Interviewer: The target is a bacterial ASCH domain-containing protein, with this sequence: MIALSIRQPWAWLILNAGKDIENRDWKTPYRGPCLIHASKSATKQDYQDAIDFINCRLDHPIIEVPPIDQFDRGGIVGMVDIVGCTDTSDSPWFVGDYGFVLRNPKPLPFTPYKGRLGFFNVPEIKP

The starting nanobody, numbered sequentially along its chain, is: DVQLVESGGGLVQPGGSLRLSCAASESVISRYAMAWYRQGPGEQRELVAVIGKIGATDYADSVKGRFTISRDNAKNMVYLLMSNLRPEDTAVYYCNRVFKRPWGQGTQVTVSS

The two are predicted to dock like this:
């Protein structure tokens, strides 16, 4: 199955908090199921930037994001459907050049897996 | 490389107003969500206001109702209109694309009686 690597806490927000846009500086024609791979790398700056954004961009209720050391990283954490790729959106989650439109988030048991740039194949997990 | 230059800061009395400007060297303003940040003396940077690619705006709770972010894509400009300024608004103000580095020089706002 096709997968995409996403840094924490953004992967967690997709699966738990209704984040329906994945921001990228590249576009895709791909539509269909996609595994969410939580990136191995994480920085305190990326975490703090996400917290500041949530507190500024998202009106009530407050999202309680777990501490940076409590996220699963370096593996598969869930899946979504990619249903679109847009350069315009009213979503507060859309901040970049392109946004992949996400639907049907589904948490999966954590499976350690090496991530790659862009879309990559995880043949061990079937549709 | 995108250069962003902040201007319009200064010394103002409490209750006063200022309009900050952010000029971009390229047409980056139309492609990204843009933001104003501030950093007070001895404080960490905080996100103050965001304007989305199609114009939706959001603000930190500390400035809601007092500050207004706007942009002019044709002029490659982002603005922050600050009203009813308070001493705690004293900071260096920075403009940038959301989540991007590096920071510019910023513009100093000082609110003092």
């Amino acid at each position: 199955m096709i997968a995409l690597s996403i840094r924490q806490p953004w992967a967690w927000l997709i699966l738990n908090a209704g984040k329906d846009i994945e921001n990228r500086d590249w576009k895709t024609p791909y539509r269909g199921p996609c595994l969410i791979h939580a990136s191995k790398s994480a920085t305190k700056q990326d975490y703090q930037d996400a917290i500041d954004f949530i507190n500024c961009r998202l009106d009530h209720p407050i999202i309680e994001v777990p501490p940076i050391d409590q996220f699963d990283r370096g593996g598969i954490v869930g899946m979504v459907d990619i249903v679109g790729c847009t350069d315009t959106s009213d979503s507060p989650w859309f901040v970049g050049d392109y946004g992949f439109v996400l639907r049907n988030p589904k948490p999966l048991p954590f499976t350690p897996y090496k991530g790659r740039l862009g879309f990559f194949n995880v043949p061990e997990i079937k549709p | 490389d995108v250069q962003l230059v902040e201007s319009g800061g200064g010394l103002v009395q409490p209750g006063g107003s200022l309009r900050l400007s952010c000029a971009a060297s390229e047409s980056v303003i139309s492609r990204y969500a843009m933001a104003w940040y501030r950093q007070g003396p001895g404080e960490q940077r905080e996100l103050v206001a965001v304007i989305g690619k199609i114009g939706a705006t959001d603000y930190a709770d500390s400035v809601k109702g007092r500050f207004t972010i706007s942009r002019d894509n044709a002029k490659n400009m982002v603005y922050l209109l600050m009203s009813n300024l308070r001493p705690e608004d004293t900071a260096v103000y920075y403009c940038n694309r959301v989540f991007k580095r590096p920071w510019g020089q910023g513009t100093q706002v000082t609110v003092s009686s």

Designer: All structures and changes in binding here are computer predictions, not laboratory measurements.

Interviewer: What does R31Q do? The binder's Arg31, in CDR1, forms a salt bridge with target Asp97.

Designer: It is predicted to diminish binding, and the mutant has no reliable pose. Glutamine can hydrogen-bond but has no charge, so losing the attraction to Asp97 is the likely cause. The starting design remains the incumbent.

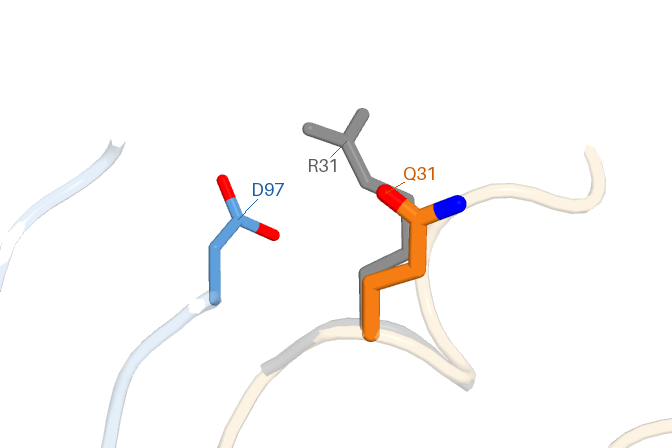
R31Q near target Asp97, laid onto the earlier pose, with the old side chain gray, the new one orange and the target blue. Dashes in these pictures mark polar contacts in a single prediction; the text follows the consensus of the predictions, so the two can differ.

Interviewer: And I54T+D58E, in CDR2? Ile54 rests on target Asp90, while Asp58 lies against target Cys56 and Arg57, forming a salt bridge with the latter.

Designer: This ranks lower and is dropped. Its placement is uncertain. Threonine offers less nonpolar surface and glutamate moves the charge farther out; either could be responsible.

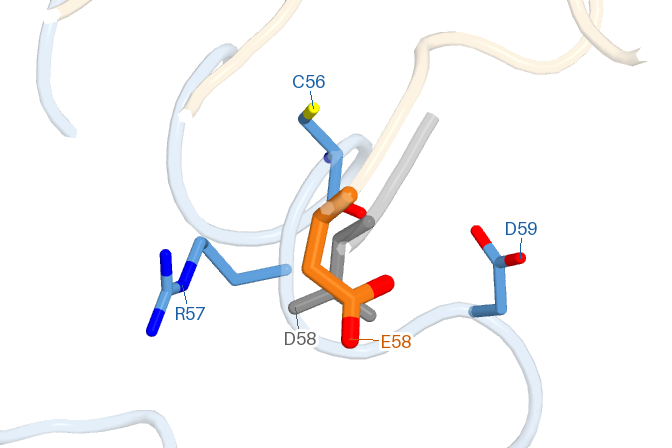
D58E with target Cys56, Arg57 and Asp59.

Interviewer: D58I+F99A changes that aspartate again, along with CDR3's Phe99, which sits against target Trp10, Asp49 and Phe53.

Designer: The pair is predicted to be deleterious, so the incumbent stays. No dependable pose emerges. Isoleucine cannot pair with Arg57, and alanine probably leaves a gap beside the target's aromatic rings, but the effects cannot be separated.

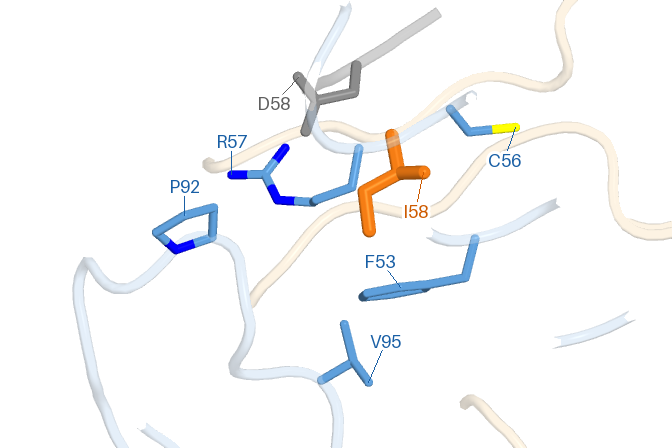
D58I with target Phe53, Cys56, Arg57, Pro92 and Val95.

Interviewer: What about G55D+A56S? Neither CDR2 residue has a consistent contact with the target.

Designer: The modelled interface improves, making this the incumbent. Ser56 adds a hydrogen bond to target Arg57, while Asp55 makes no lasting contact. The new hydroxyl is a plausible explanation, though the aspartate could contribute through the loop's shape.

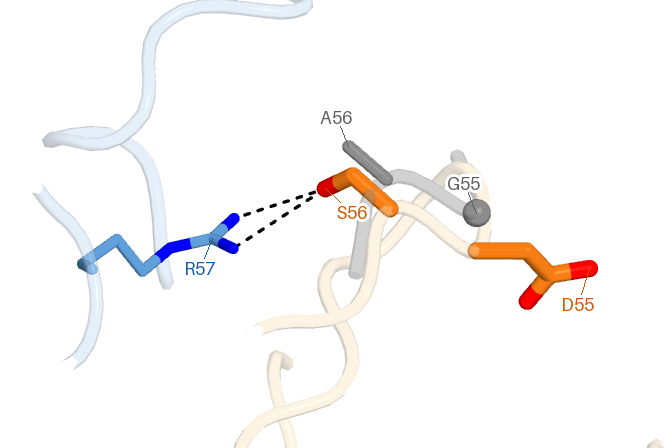
A56S and G55D with target Arg57.

Interviewer: Now G52E+Y59L+V98Y+F99I. In CDR2, Gly52 grazes target Arg57 and Tyr59 grazes target Cys56. In CDR3, Val98 and Phe99 both touch target Phe53 and Val95, with Phe99 also reaching Trp10 and Asp49.

Designer: That mutant ranks far lower and is discarded. It cannot be placed with confidence. Larger side chains at 52 and 98 might crowd the interface, and isoleucine's branching might fit poorly at 99, but no single substitution can be blamed.

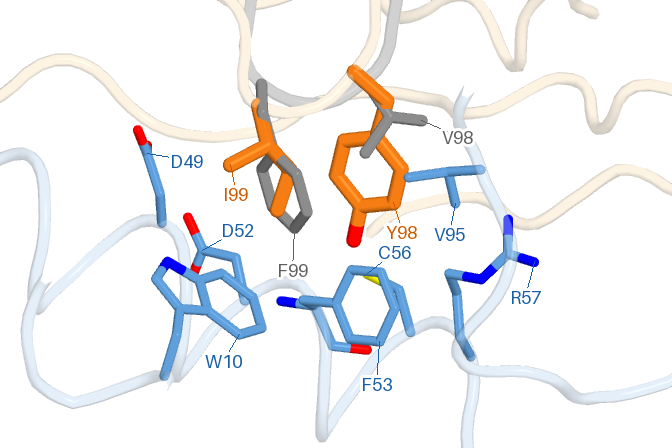
F99I and V98Y with target Trp10, Asp49, Asp52, Phe53, Cys56, Arg57 and Val95.

Interviewer: How does Y32N+A33M+V50W+K53M fare? In CDR1, Tyr32 covers target Gly96 and Asp97, hydrogen-bonding to the latter, and Ala33 nestles against target Val95 with a backbone-to-backbone hydrogen bond. In CDR2, Val50 touches target Arg57, while Lys53 lies along target Phe94 and Val95 and bonds to Gly96's backbone.

Designer: It is predicted to be severely damaging, and none of it is kept. The pose is unresolved. Together these substitutions remove a ring and a hydrogen-bond donor while enlarging two small residues, which may disrupt the fit along the target's loop.

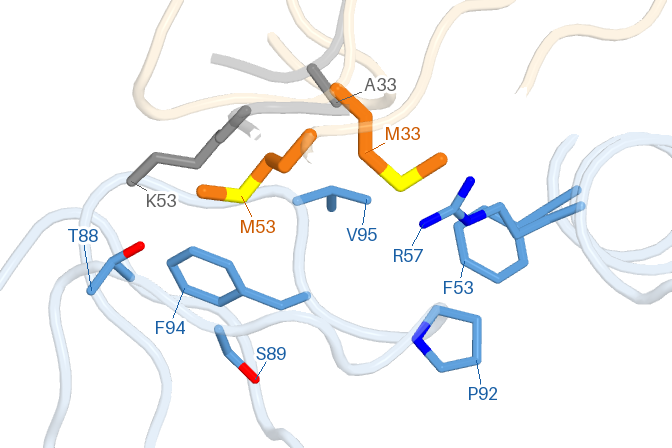
K53M and A33M with target Phe53, Arg57, Thr88, Ser89, Pro92, Phe94 and Val95.

Interviewer: And K53R alone, at the lysine that touches target Phe94, Val95 and the Gly96 backbone?

Designer: Binding is predicted to diminish sharply, so lysine stays. There is no trustworthy pose to inspect. Since the charge is preserved, shape probably matters: arginine's broad, flat tip may not fit where lysine's compact amine does.

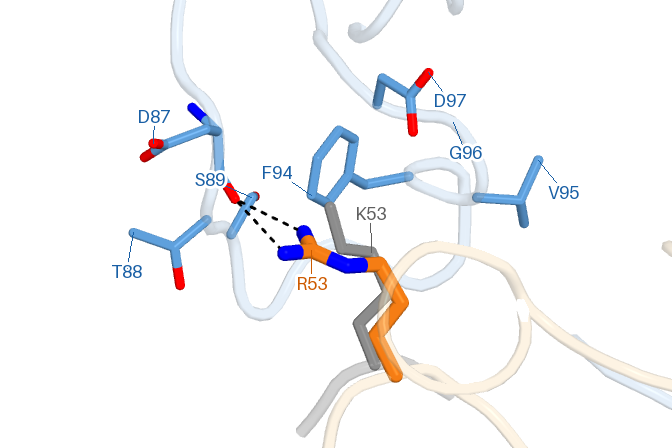
K53R with target Asp87, Thr88, Ser89, Phe94, Val95, Gly96 and Asp97.

Interviewer: D58E+R101L alters two salt-bridging residues: Asp58, paired with target Arg57, and CDR3's Arg101, paired with target Asp49.

Designer: The modelled interface deteriorates greatly, leaving the incumbent in place. Without a firm pose, I can only suggest that glutamate is too long, or that leucine is unwelcome beside an acidic residue.

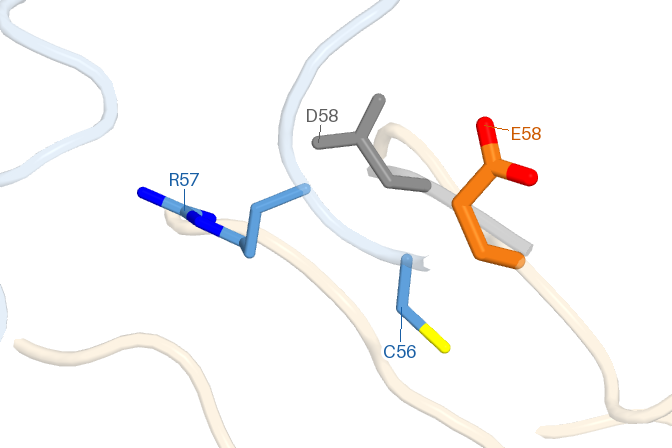
D58E with target Cys56 and Arg57.

Interviewer: What of V50W+G52D? Val50 leans on target Arg57, and Gly52 only brushes it.

Designer: It ranks much lower and is set aside, with no settled pose. An aspartate near arginine might look attractive, but both substitutions add bulk where there may be little room.

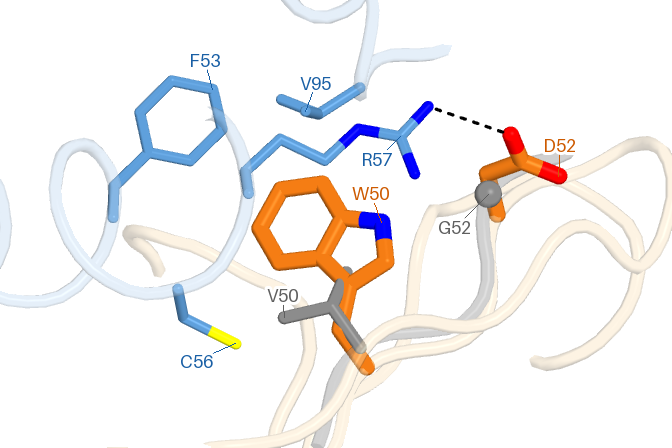
V50W and G52D with target Phe53, Cys56, Arg57 and Val95.

Interviewer: Next is F99L, at the ring that contacts target Trp10, Asp49, Phe53 and Val95.

Designer: This is predicted to be beneficial and becomes the incumbent. Leu99 keeps the contacts with Trp10, Asp49 and Phe53, though not Val95. A ring therefore seems unnecessary, and leucine may fit this largely hydrophobic patch more comfortably. The earlier alanine and isoleucine, both tested in combination, are respectively smaller and branched nearer the backbone.

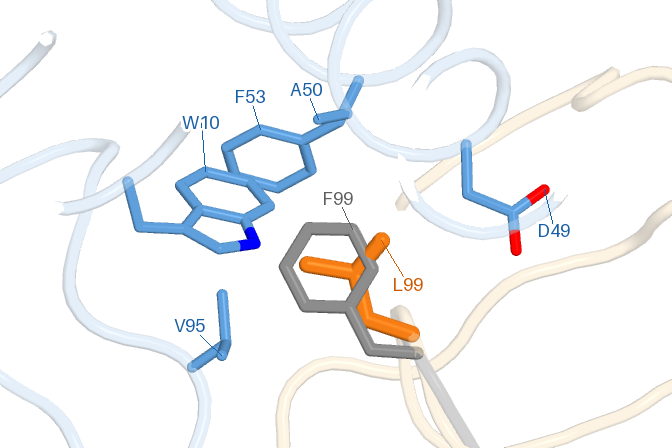
F99L with target Trp10, Asp49, Ala50, Phe53 and Val95.

Interviewer: And R101T? Arg101 now touches target Gln45 and forms salt bridges with target Asp46 and Asp49.

Designer: The change is predicted to be neutral, and the incumbent stands. Thr101 has no regular contact. Elsewhere, the binder's Tyr32 switches its hydrogen bond from Asp97 to Asp25, Lys53 gains one to Asp97's backbone, and Leu47 replaces Leu99 against Phe53. The salt bridges seem dispensable, perhaps because water competes for them or these shifts compensate.

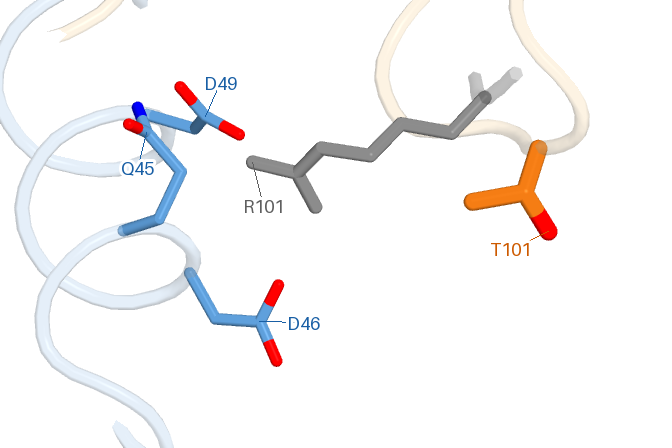
R101T with target Gln45, Asp46 and Asp49.

Interviewer: Consider Y32F+G52A+S56V+D58E. Tyr32 lies on target Gly96 and hydrogen-bonds to Asp97. The others all meet target Arg57: Gly52 lightly, Ser56 by a hydrogen bond, and Asp58 by a salt bridge while also touching Cys56.

Designer: The combination is predicted to be strongly deleterious and is not adopted. Phe32 touches Asp25, Gly96 and Asp97 but loses the hydrogen bond, and Val56 loses contact altogether. Ala52 still skims Arg57, and Glu58 keeps aspartate's contacts. The binder's Lys100 gains a salt bridge to Asp25, and Lys53 moves its backbone bond from Gly96 to Asp97. The missing hydroxyls may be costly, as may the longer side chain at 58.

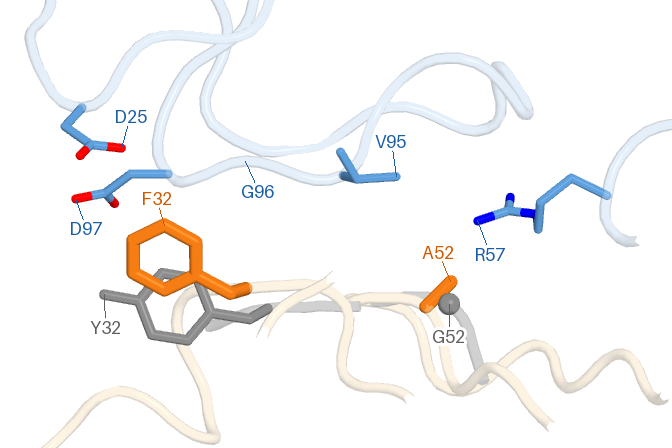
Y32F and G52A with target Asp25, Arg57, Val95, Gly96 and Asp97.

Interviewer: What happens with I29V+A33S+G52A+D58S? CDR1's Ile29 has no stable target contact, and Ala33 holds target Val95 through packing and a backbone bond. Gly52 grazes target Arg57, while Asp58 touches Cys56 and pairs with Arg57.

Designer: These are predicted to boost binding, and all four enter the incumbent. Val29, Ser33 and Ala52 behave like their predecessors. Ser58 still touches Cys56 and Arg57, with a hydrogen bond replacing the salt bridge. Tyr32's bond to Asp97 and Lys53's to Gly96 disappear, so the contacts do not readily explain the gain. A small polar residue may suffice at 58, and alanine at 52 seems unlikely to explain the previous mutant's decline alone.

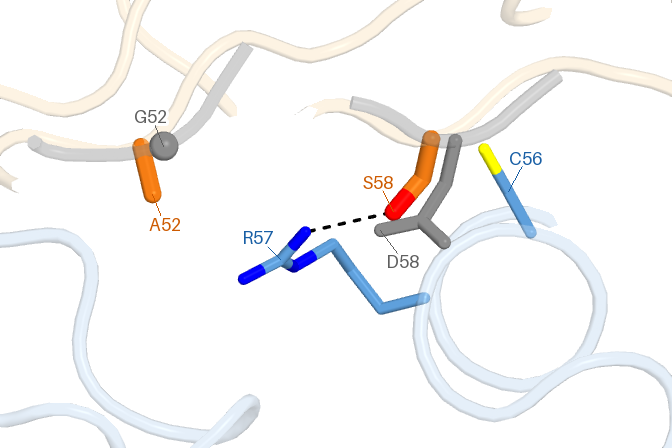
D58S and G52A with target Cys56 and Arg57.

Interviewer: Then S58P, replacing the serine that touches target Cys56 and hydrogen-bonds to Arg57?

Designer: The modelled interface deteriorates markedly, so serine is retained. Pro58 touches both residues but loses the hydrogen bond. CDR1 changes too: Arg31 loses its salt bridge, Tyr32 its contact with Gly96, and Ser33 its backbone bond to Val95. Target Asp97 instead bonds with the binder's Tyr32 and Arg97. Proline's rigid backbone and missing hydroxyl may shift how the whole nanobody sits.

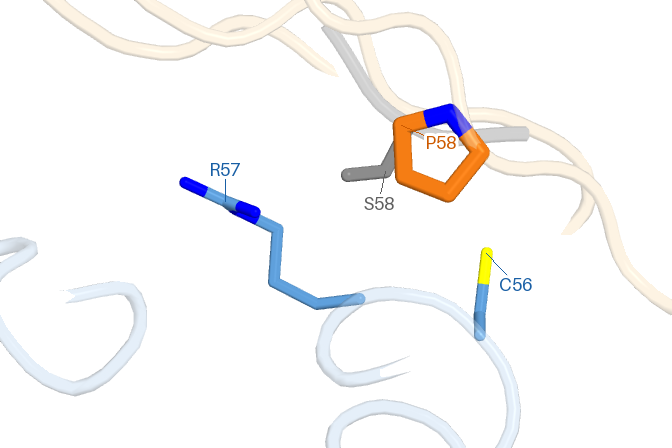
S58P with target Cys56 and Arg57.

Interviewer: How about R31N+T57I? Arg31 pairs with target Asp97, and CDR2's Thr57 just reaches target Arg57.

Designer: It is predicted to be highly damaging and is left behind. Asn31 loses contact, while Ile57 remains marginal. The binder's Arg97 takes up target Asp97, but Tyr32 leaves Gly96, and the bonds from Ser33 to Val95 and Ser56 to Arg57 vanish. As with R31Q, losing the charge at 31 is a likely cause, although T57I may contribute.

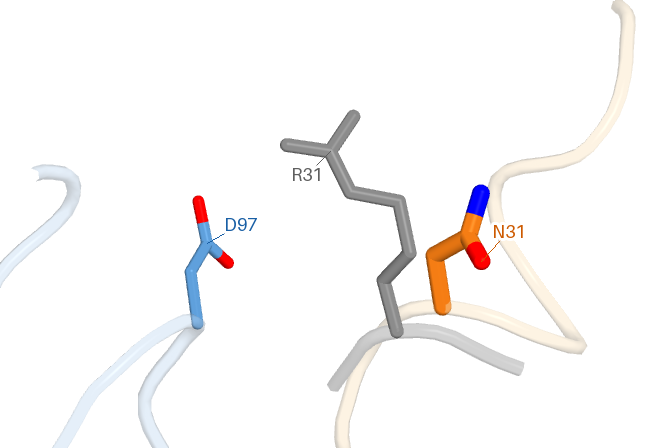
R31N with target Asp97.

Interviewer: Take I54F+S58Y+Y59I+L99K. Ile54 contacts target Asp90, Ser58 meets target Cys56 and Arg57, Tyr59 brushes Cys56, and Leu99 sits against target Trp10, Asp49 and Phe53.

Designer: This ranks far below the incumbent, which carries on. The model finds no convincing pose. Lysine brings a charge into a largely hydrophobic patch, despite nearby Asp49, and the new rings at 54 and 58 may be too bulky. Any of these could matter.

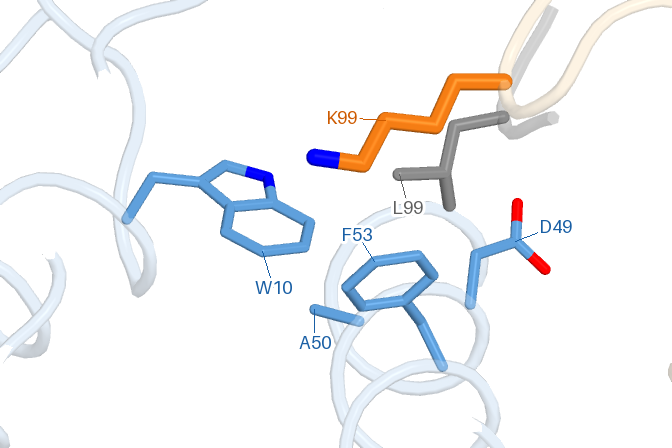
L99K laid onto the earlier pose, with target Trp10, Asp49, Ala50 and Phe53.

Interviewer: And V29I+I54T? Val29 has no persistent target contact, and Ile54 presses against target Asp90.

Designer: Binding is predicted to diminish, so neither is kept. Ile29 stays out of contact, and Thr54 only skims Thr88, Ser89 and Asp90. The binder's Lys53 and Arg97 gain bonds to target Asp97, but Arg31's salt bridge, Tyr32's contact with Gly96 and Ser33's backbone bond are lost. Both mutants containing I54T rank lower, suggesting that isoleucine's packing helps, though neither isolates it.

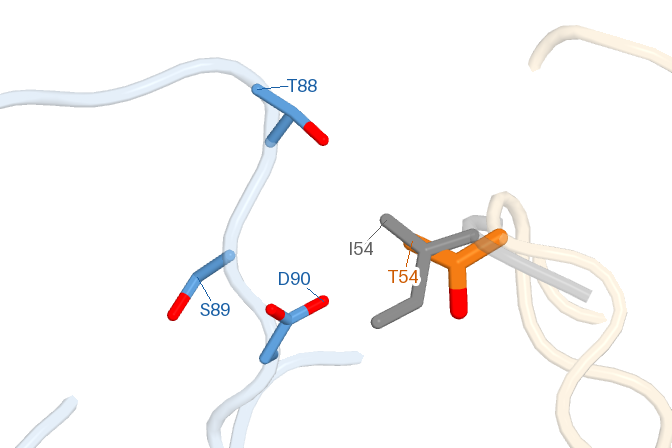
I54T with target Thr88, Ser89 and Asp90.

Interviewer: Which design is best overall?

Designer: The one carrying I29V+A33S+G52A+G55D+A56S+D58S+F99L. It ranks far higher than the start, and its interface is confidently predicted. Its sequence is: DVQLVESGGGLVQPGGSLRLSCAASESVVSRYSMAWYRQGPGEQRELVAVIAKIDSTSYADSVKGRFTISRDNAKNMVYLLMSNLRPEDTAVYYCNRVLKRPWGQGTQVTVSS

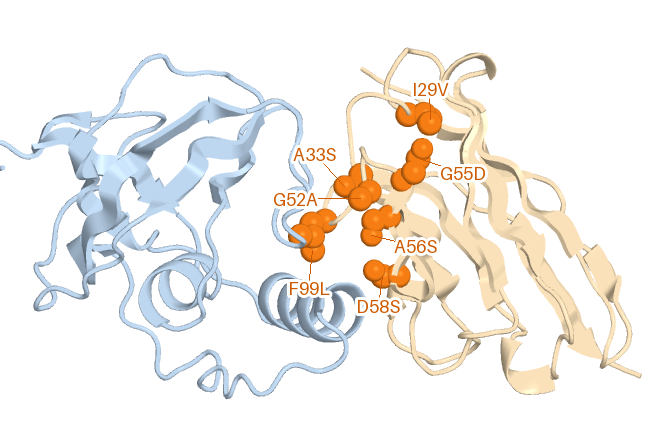
The final complex, with the target pale blue, the binder pale orange and side chains that differ from the start as orange spheres.

Interviewer: What does this target want from a binder?

Designer: Along the target's loop from Asp87 to Asp97, the predictions favor Arg31 pairing with Asp97, Tyr32 lying over Gly96, and a small residue at 33 bonding to Val95's backbone. They also favor Lys53, here bonded to Asp87's backbone, and Ile54 against Asp90.

On the target's helical face, they favor compact hydrophobic side chains: Val98 and Leu99 around Phe53, with Leu99 reaching Trp10, and framework Leu47 against Asp52 and Cys56. Target Arg57 is well served by small hydrogen-bonding residues, the serines at 56 and 58. The binder's Asp61, Lys64 and Arg97 also meet target His60, Asp59 and Asp25, respectively, but are never varied, while Arg101 appears replaceable by threonine.

The predictions argue against removing the charge at 31, putting arginine at 53 or placing proline at 58. Less certainly, since the evidence comes from combinations, they disfavor bulk at 33, 50, 52 and 58, threonine at 54, and a tiny or charged residue at 99.